# A nanobody interface with the IS66 accessory protein TnpB

The binder covers a mixed surface on its target, where loops bearing histidine, glutamine and aspartate border strands that expose tyrosine and isoleucine. The target is TnpB, an IS66 family insertion sequence element accessory protein from Sphingobacteriaceae, and the binder is a 119-residue nanobody (VHH). All structures and binding outcomes here are computed, and none comes from an experiment.

Target sequence: MSLLSLPAHVHYYLYAGHADMRRTFEGLCDLVRNEMQADPLDHQVYIFINRRGTQVKLLLWEGDGFSIYHKRLEAGTFERPAATGNGQQVIISRTSLQLILQGVRLQSVSYRKRYERKPSS

Starting nanobody: QVQLVESGGGLVQAGGSLRLSCGASGTTSIAMSTGWYRQASGKQRELVASINSYGSTAYADSVKGRFTISRDNAKNTVYLQMNSLKPEDTAVYYCKARYKENNRLRNYWGQGTQVTVSS

Predicted structure:
């Protein structure tokens, strides 16, 4: 049984700065509001990594409360995806987050071709 | 340059309905998220409802079951259907949209539309 099921129909925003893992619900919500210029109640996933890269927290408003997923590595570090600009945050895919959590180097993978329906939305 | 224009506000009696529109111009892209916020006189601006590019929605507890957010991609417009309105819903309503532009995230706000619910 998975401790966290990553939802498919949300955006994943990685805070570009370093987050102190002593921050809990209110502290992480403050980062979302003040530094990521977003609303933590919008049902998107917000991702935070500490300076050493050894810990990650995911914050999600579930409609009736917040959930935090917190993982600490006993050895090694989480990859930080390359920034795609000078923003305060990075958009990452659910797949990239799964690879980061499992310790797979993002540059070591590539997508095989799949059918792509043109979006109506 | 993305511009957001709200419309549909006005005066309505308690129990009535209004539909707000947030039209986006200056882009053909769909916003990563669009939210409706409201600010009553003397209070903090609060999120009322949001919709993301996948169609997933979120609502403040105070409006659940009464308000519905929706999106029309062909018109690049986001709606807020407000039913069973109460005097405490009286506020200036703003839309906010977040876009991905050239690998950057940009937030845009509309100018606001007044909603007044008389008792």
């Amino acid at each position: 049984m998975s401790l966290l099921s990553l939802p498919a129909h949300v955006h994943y925003y990685l805070y570009a700065g370093h987050a102190d893992m002593r921050r809990t619900f209110e502290g992480l919500c403050d980062l979302v509001r003040n530094e990521m210029q977003a609303d933590p109640l919008d049902h998107q996933v917000y991702i935070f990594i500490n300076r050493r890269g050894t810990q990650v927290k995911l914050l999600l408003w579930e409609g009736d409360g917040f959930s935090i997923y917190h993982k600490r590595l006993e050895a090694g570090t989480f990859e930080r995806p390359a920034a795609t600009g000078n923003g305060q945050q990075v958009i990452i895919s659910r797949t990239s987050l799964q690879l980061i959590l499992q310790g797979v180097r993002l540059q070591s993978v590539s997508y095989r071709k799949r059918y792509e329906r043109k979006p109506s939305s | 340059q993305v511009q957001l224009v709200e419309s549909g506000g006005g005066l309505v009696q308690a129990g009535g309905s209004l539909r707000l529109s947030c039209g986006a111009s200056g882009t053909t892209s769909i916003a990563m998220s669009t939210g409706w916020y409201r600010q009553a006189s003397g209070k903090q601006r609060e999120l009322v409802a949001s919709i993301n590019s996948y169609g997933s929605t979120a609502y403040a507890d105070s409006v659940k079951g009464r308000f519905t957010i929706s999106r029309d991609n062909a018109k690049n417009t986001v709606y807020l259907q407000m039913n069973s309105l109460k005097p405490e819903d009286t506020a200036v309503y703003y839309c906010k949209a977040r876009y991905k532009e050239n690998n950057r995230l940009r937030n845009y706000w509309g100018q606001g539309t007044q909603v007044t619910v008389s008792s």

Residues are numbered sequentially along each chain, not by an antibody scheme. All three binding loops (CDRs) of the starting design reach the target. CDR2 lies against target H9 to H11 and D42 to Q44, while CDR1 and CDR3 share the strand residues Y13 and I91. CDR3 also hydrogen bonds to the backbone of target M36 and Q37, and framework L47 rests on target D39, L41 and D42. Each variant is made from, and compared with, the template, meaning the best design so far. Mutations always refer to the nanobody.

## CDR2 and the polar loops

The first variant, N to F at position 52 with T to M at position 57, is predicted to be strongly deleterious. In the template, N52 hydrogen bonds to target Q44 and the backbone of H9, whereas T57 only grazes target H43. The variant has no reliable pose, so its contacts are unknown. Phenylalanine cannot make the amide's hydrogen bonds, which is a plausible cause.

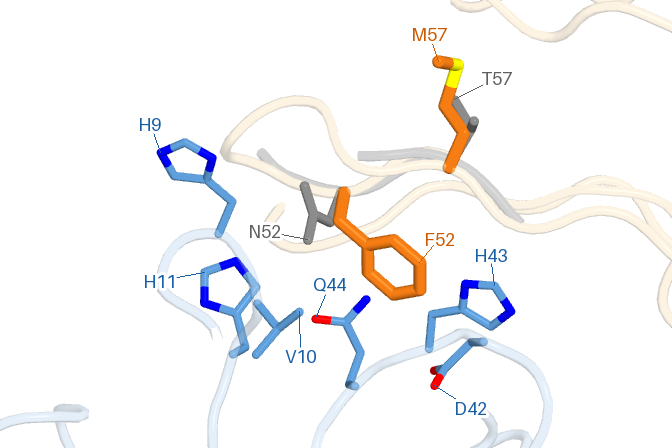
N to F at 52 and T to M at 57, laid onto the template pose, with old side chains gray, new ones orange and target residues, including H9, H43 and Q44, blue. Only one of the repeated predictions is pictured each time, with dashes for its possible hydrogen bonds; the text goes by what most predictions agree on, which may be fewer bonds.

Combining S to N at position 50, N to Q at position 52 and L to M at position 105 is also predicted to be highly deleterious. S50 lightly touches target D42, and L105 in CDR3 sits against target Y13, Q89 and I91. The variant cannot be placed with confidence. Glutamine keeps the amide of N52 but extends it by a carbon, so reach may matter as well as chemistry.

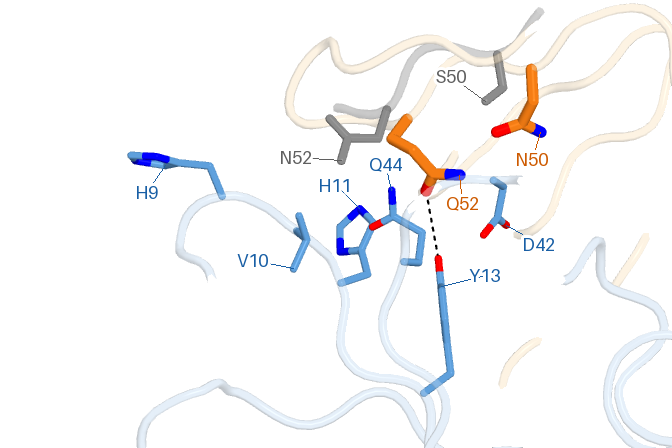
N to Q at 52 and S to N at 50, beside target H9, H11, D42 and Q44.

A large deleterious effect is predicted for S to R at position 50, Y to F at position 54 and S to N at position 56. Template Y54 lies along target H9, V10 and H11, and S56 hydrogen bonds to the H9 backbone. No dependable complex emerges. Although arginine could in principle pair with target D42, larger side chains in place of both serines may crowd this region.

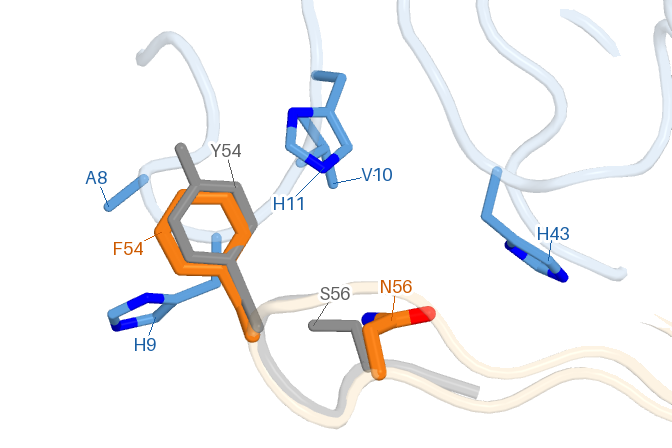
Y to F at 54 and S to N at 56, with target A8 to H11 and H43.

N to G at position 52, paired with Y to F at position 54, is predicted to be severely deleterious. The binding geometry becomes uncertain. Glycine removes the side chain that links target H9 and Q44 and may loosen CDR2, although the missing tyrosine hydroxyl could also contribute.

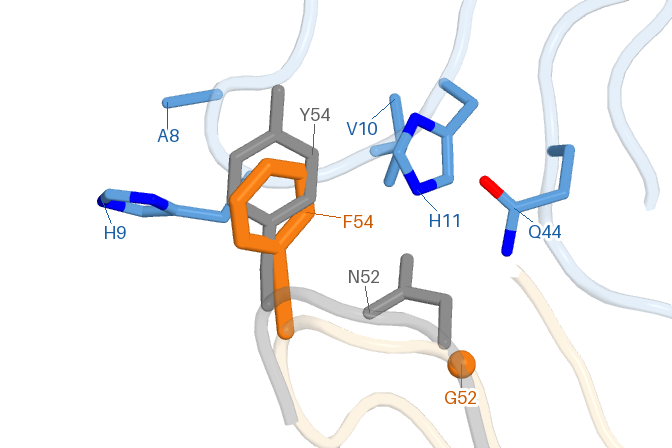
Y to F at 54 and N to G at 52, near target A8 to H11 and Q44.

## The strands and the backbone around target Q37

The variant with M to I at position 32, R to Y at position 98 and K to T at position 100 is predicted to be strongly deleterious. M32 in CDR1 contacts target H11, Y13 and I91, and K100 in CDR3 also leans on I91. R98 hydrogen bonds to target Q89 and the backbone of M36 and Q37. With no trustworthy pose, the explanation is an inference: the shorter, branched residues may not reach I91, and tyrosine lacks arginine's spread of hydrogen bond donors.

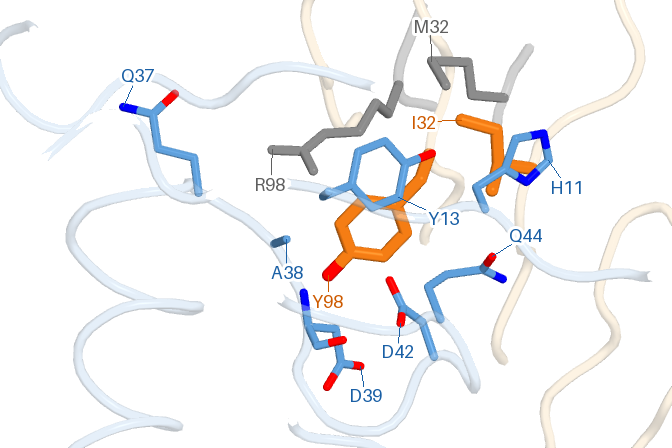
R to Y at 98 and M to I at 32, among target residues including H11, Y13 and Q37 to D39.

A to S at position 58, K to S at position 96 and R to Y at position 98 are together predicted to be highly deleterious. Template A58 nestles against target D42 and H43, while K96 joins R98 in bonding to the target Q37 backbone. The variant finds no convincing placement, perhaps because backbone carbonyls suit long, positively charged donors and both are removed.

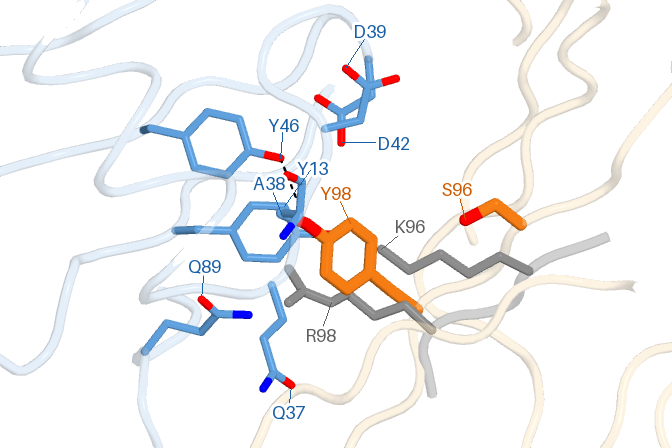
R to Y at 98 and K to S at 96, facing target Q37 to D39 and Q89.

S to N at position 50, Y to F at position 54 and A to S at position 58 give a variant predicted to be deleterious, though less severely. The nanobody adopts a different pose. Residue 54 leaves target H9, V10 and H11 for Y13, A38 and Q89. S58 only skims target D42 to H43 and Q44, and N50 stays marginal at D42. The ring's new partners apparently do not make up for the original CDR2 arrangement.

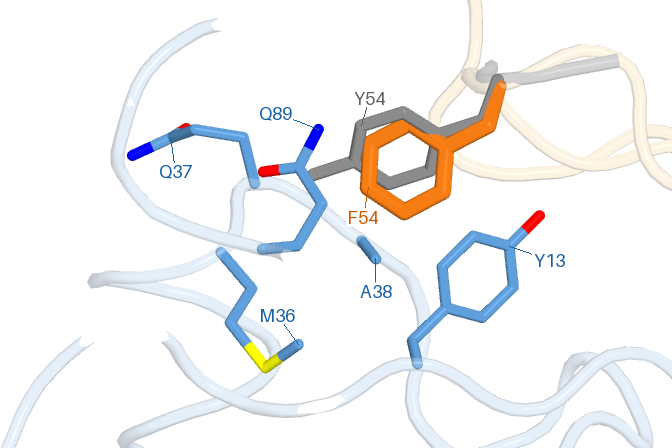
Y to F at 54, with the old binder laid onto the new pose, near target Y13, A38 and Q89.

For M to R at position 32, L to N at position 105 and N to T at position 107, the prediction is strongly deleterious. M32 and L105 both cover target Y13 and I91 in the template, and N107 hydrogen bonds to the target Q37 backbone. No pose is well supported. Charged and polar side chains are probably poor covers for this hydrophobic patch, and threonine may fall short of the backbone.

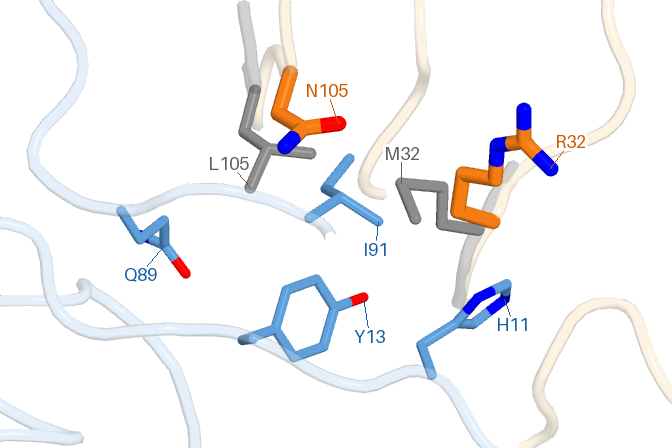
M to R at 32 and L to N at 105, laid onto the template pose, with target H11, Y13, Q89 and I91.

## The CDR2 tip at target H11

S to H at position 53 with Y to F at position 54 is predicted to be severely deleterious. Yet H53 keeps the serine's hydrogen bond to target H11 and adds packing against it, and F54 touches target H9, V10 and H11 as the tyrosine does. These contacts do not explain the result.

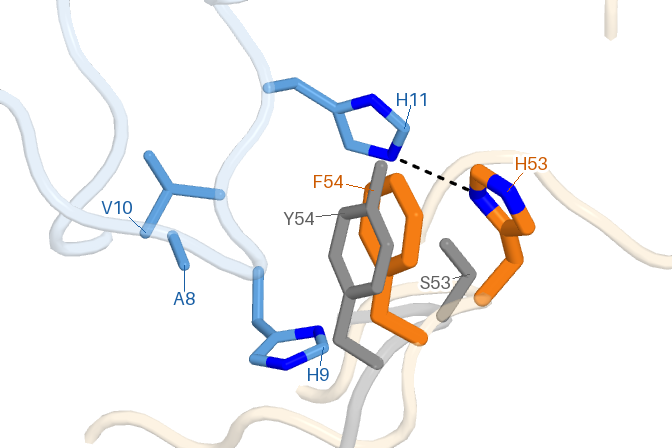
Y to F at 54 and S to H at 53, alongside target A8 to H11.

## CDR3 between target T84 and I91

Mutating K to S at position 100 and L to F at position 105 is predicted to be highly deleterious. Both template residues contact target I91, and the variant has no reliable placement. Serine lacks lysine's long aliphatic stem, while phenylalanine, although hydrophobic, may be too bulky for the space beside target Y13 and Q89.

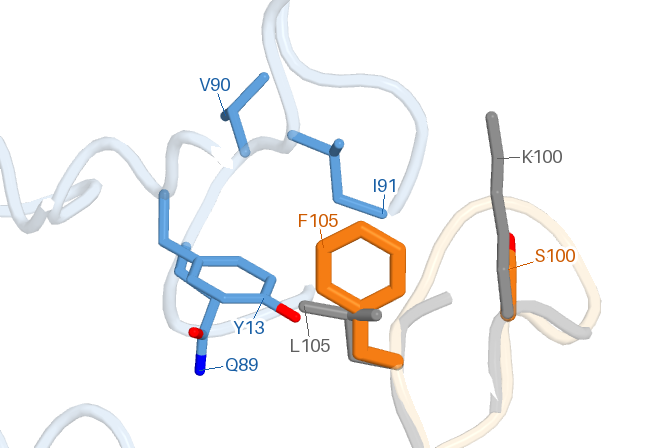
L to F at 105 and K to S at 100, laid onto the template pose, by target Y13 and Q89 to I91.

A strongly deleterious outcome is predicted for S to G at position 53, K to I at position 96 and R to F at position 104. In the template, S53 bonds to target H11 and K96 to the target Q37 backbone, whereas R104 merely brushes target T84. The new pose is unresolved. Neither glycine nor isoleucine offers a side-chain hydrogen bond, which may weaken separate parts of the interface at once.

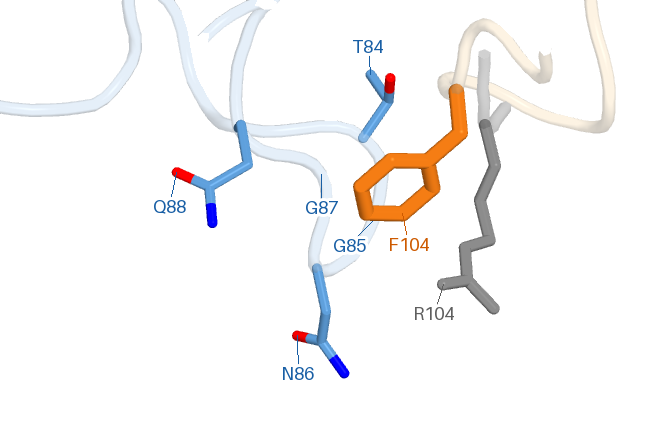
R to F at 104, laid onto the template pose, next to target T84 to Q88.

I to N at position 30 with L to I at position 105 is predicted to be beneficial. Residue 30 in CDR1 has no consistent target contact before or after, and I105 meets target Y13, Q89 and I91 as leucine does. Elsewhere, the backbone of nanobody N102 gains a hydrogen bond to target T84, and M32 loses its packing against target Y13. Isoleucine preserves leucine's size and hydrophobicity, and its different branching may adjust CDR3, though an indirect effect of N30 is also possible. Both mutations pass into the new template.

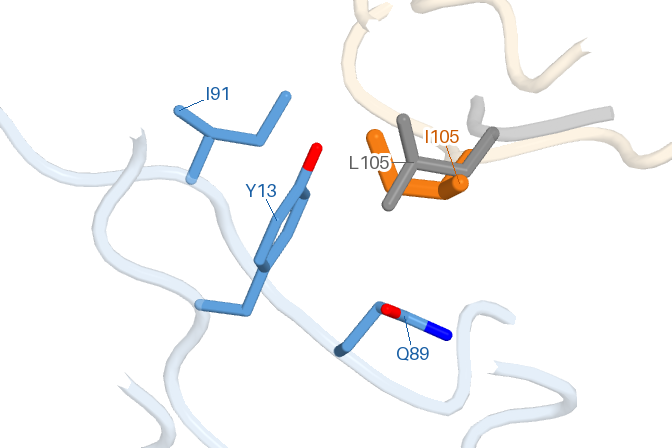
L to I at 105, against target Y13, Q89 and I91.

## Polar contacts of CDR2 and the CDR3 base

On this template, S to D at position 50, S to I at position 53 and N to F at position 107 are predicted to be severely deleterious. No credible pose results. The side chains that bond to target H11 and the Q37 backbone, S53 and N107, both become nonpolar. Aspartate at 50 may add repulsion from nearby target D42.

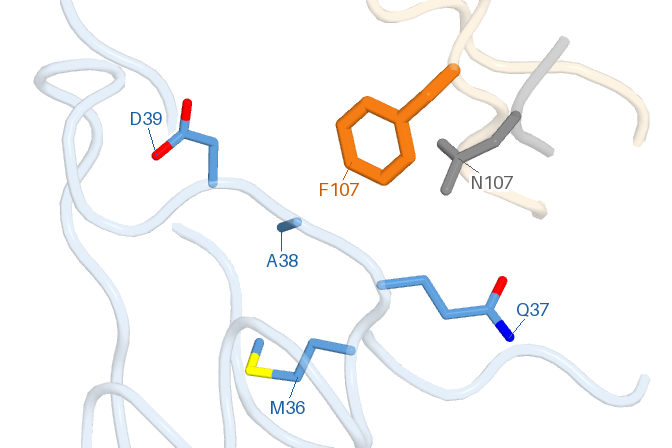
N to F at 107, beside target M36 to D39.

The combination of Y to L at position 54, S to Y at position 56 and N to H at position 107 is predicted to be strongly deleterious. Its geometry cannot be assigned with confidence. Leucine lacks the flat ring that lies along target H9 to H11, and the larger residues at 56 and 107 may be unable to reproduce the bonds to the backbone of target H9 and Q37.

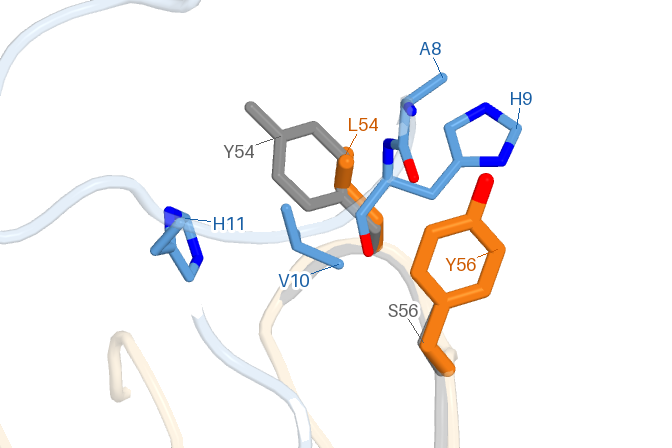
Y to L at 54 and S to Y at 56, laid onto the template pose, with target A8 to H11.

## Contacts at target D42 and T84

The variant carrying S to N at position 50, N to Y at position 103 and R to I at position 104 is predicted to be beneficial. N50 packs against target D42, which serine hardly reaches. Y103 settles on target T84, where the template's N103 only grazes A82 and T84. I104 keeps a faint contact with T84 and gives up those with target N86 and G87. Nanobody Y37 gains packing against target D39, while the bond from N102 to T84 is lost.

Closer packing at previously loose sites may account for the gain. No single mutation can be credited, and N50 also appears in earlier deleterious variants, there accompanied by other CDR2 changes. All three mutations are carried into the template.

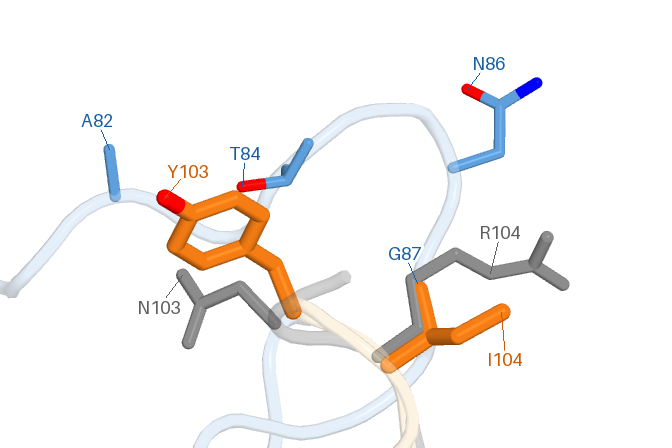
N to Y at 103 and R to I at 104, near target A82, T84, N86 and G87.

## Contacts at target V10 and M36

Y to L at position 54 with R to K at position 98 is predicted to be highly deleterious. Template Y54 still lines target H9 to H11, and R98 bonds to target Q89 and the M36 backbone while resting on A38. The variant yields no dependable pose. Lysine keeps the charge but lacks the branched guanidinium group that may be needed to bridge those partners, although losing the ring at 54 could equally be responsible.

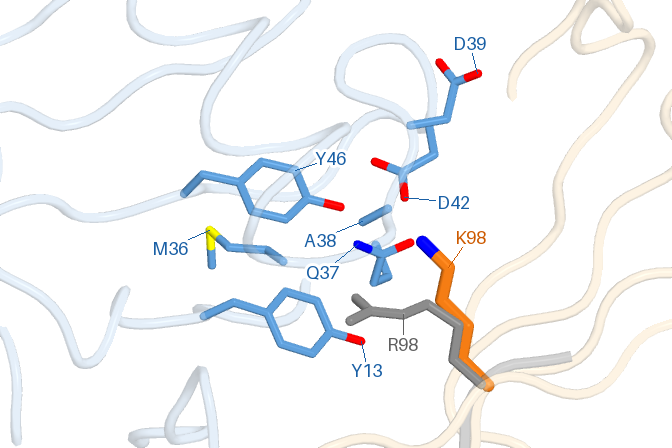
R to K at 98, among target residues including Y13, M36 to D39 and Y46.

## The complete interface

The best design combines I to N at position 30, S to N at position 50, N to Y at position 103, R to I at position 104 and L to I at position 105. Together these mutations are predicted to be strongly beneficial relative to the start, and the interface is modelled with confidence.

Final nanobody: QVQLVESGGGLVQAGGSLRLSCGASGTTSNAMSTGWYRQASGKQRELVANINSYGSTAYADSVKGRFTISRDNAKNTVYLQMNSLKPEDTAVYYCKARYKENYIIRNYWGQGTQVTVSS

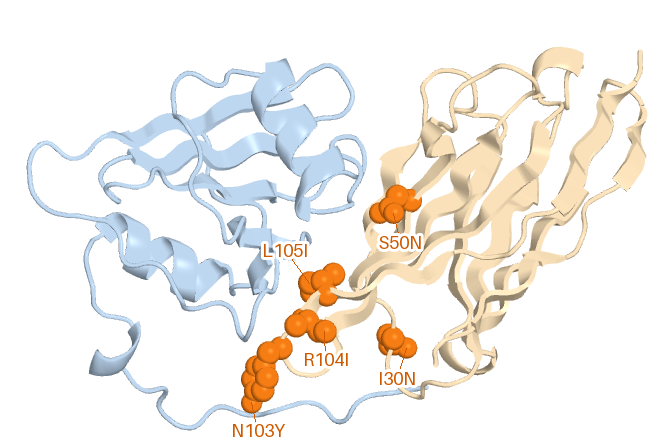
The whole final complex, with the target pale blue, the nanobody pale orange and side chains that differ from the start as orange spheres.

The predictions favor a binder that keeps its hydrogen bonds to the target's H9 to H11 and M36 to Q37 segments while refining the packing around them. Because every variant carries several mutations, preferences at single positions remain inferences. In CDR2, the favored pattern is short polar side chains at 52, 53 and 56, tyrosine at 54, and asparagine at 50 with a small alanine at 58 beside target D42. In CDR3, it is the donors K96, R98 and N107 facing the target backbone.

The favored cover for target I91 is aliphatic, supplied by M32, I105 and the stem of K100. Y103 packs against target T84, and framework Y37 and L47 rest on the loop around target D39. The predictions disfavor resizing or removing the hydrogen bonding side chains, replacing Y54, placing a charge at 50, and putting a polar or aromatic residue at 105.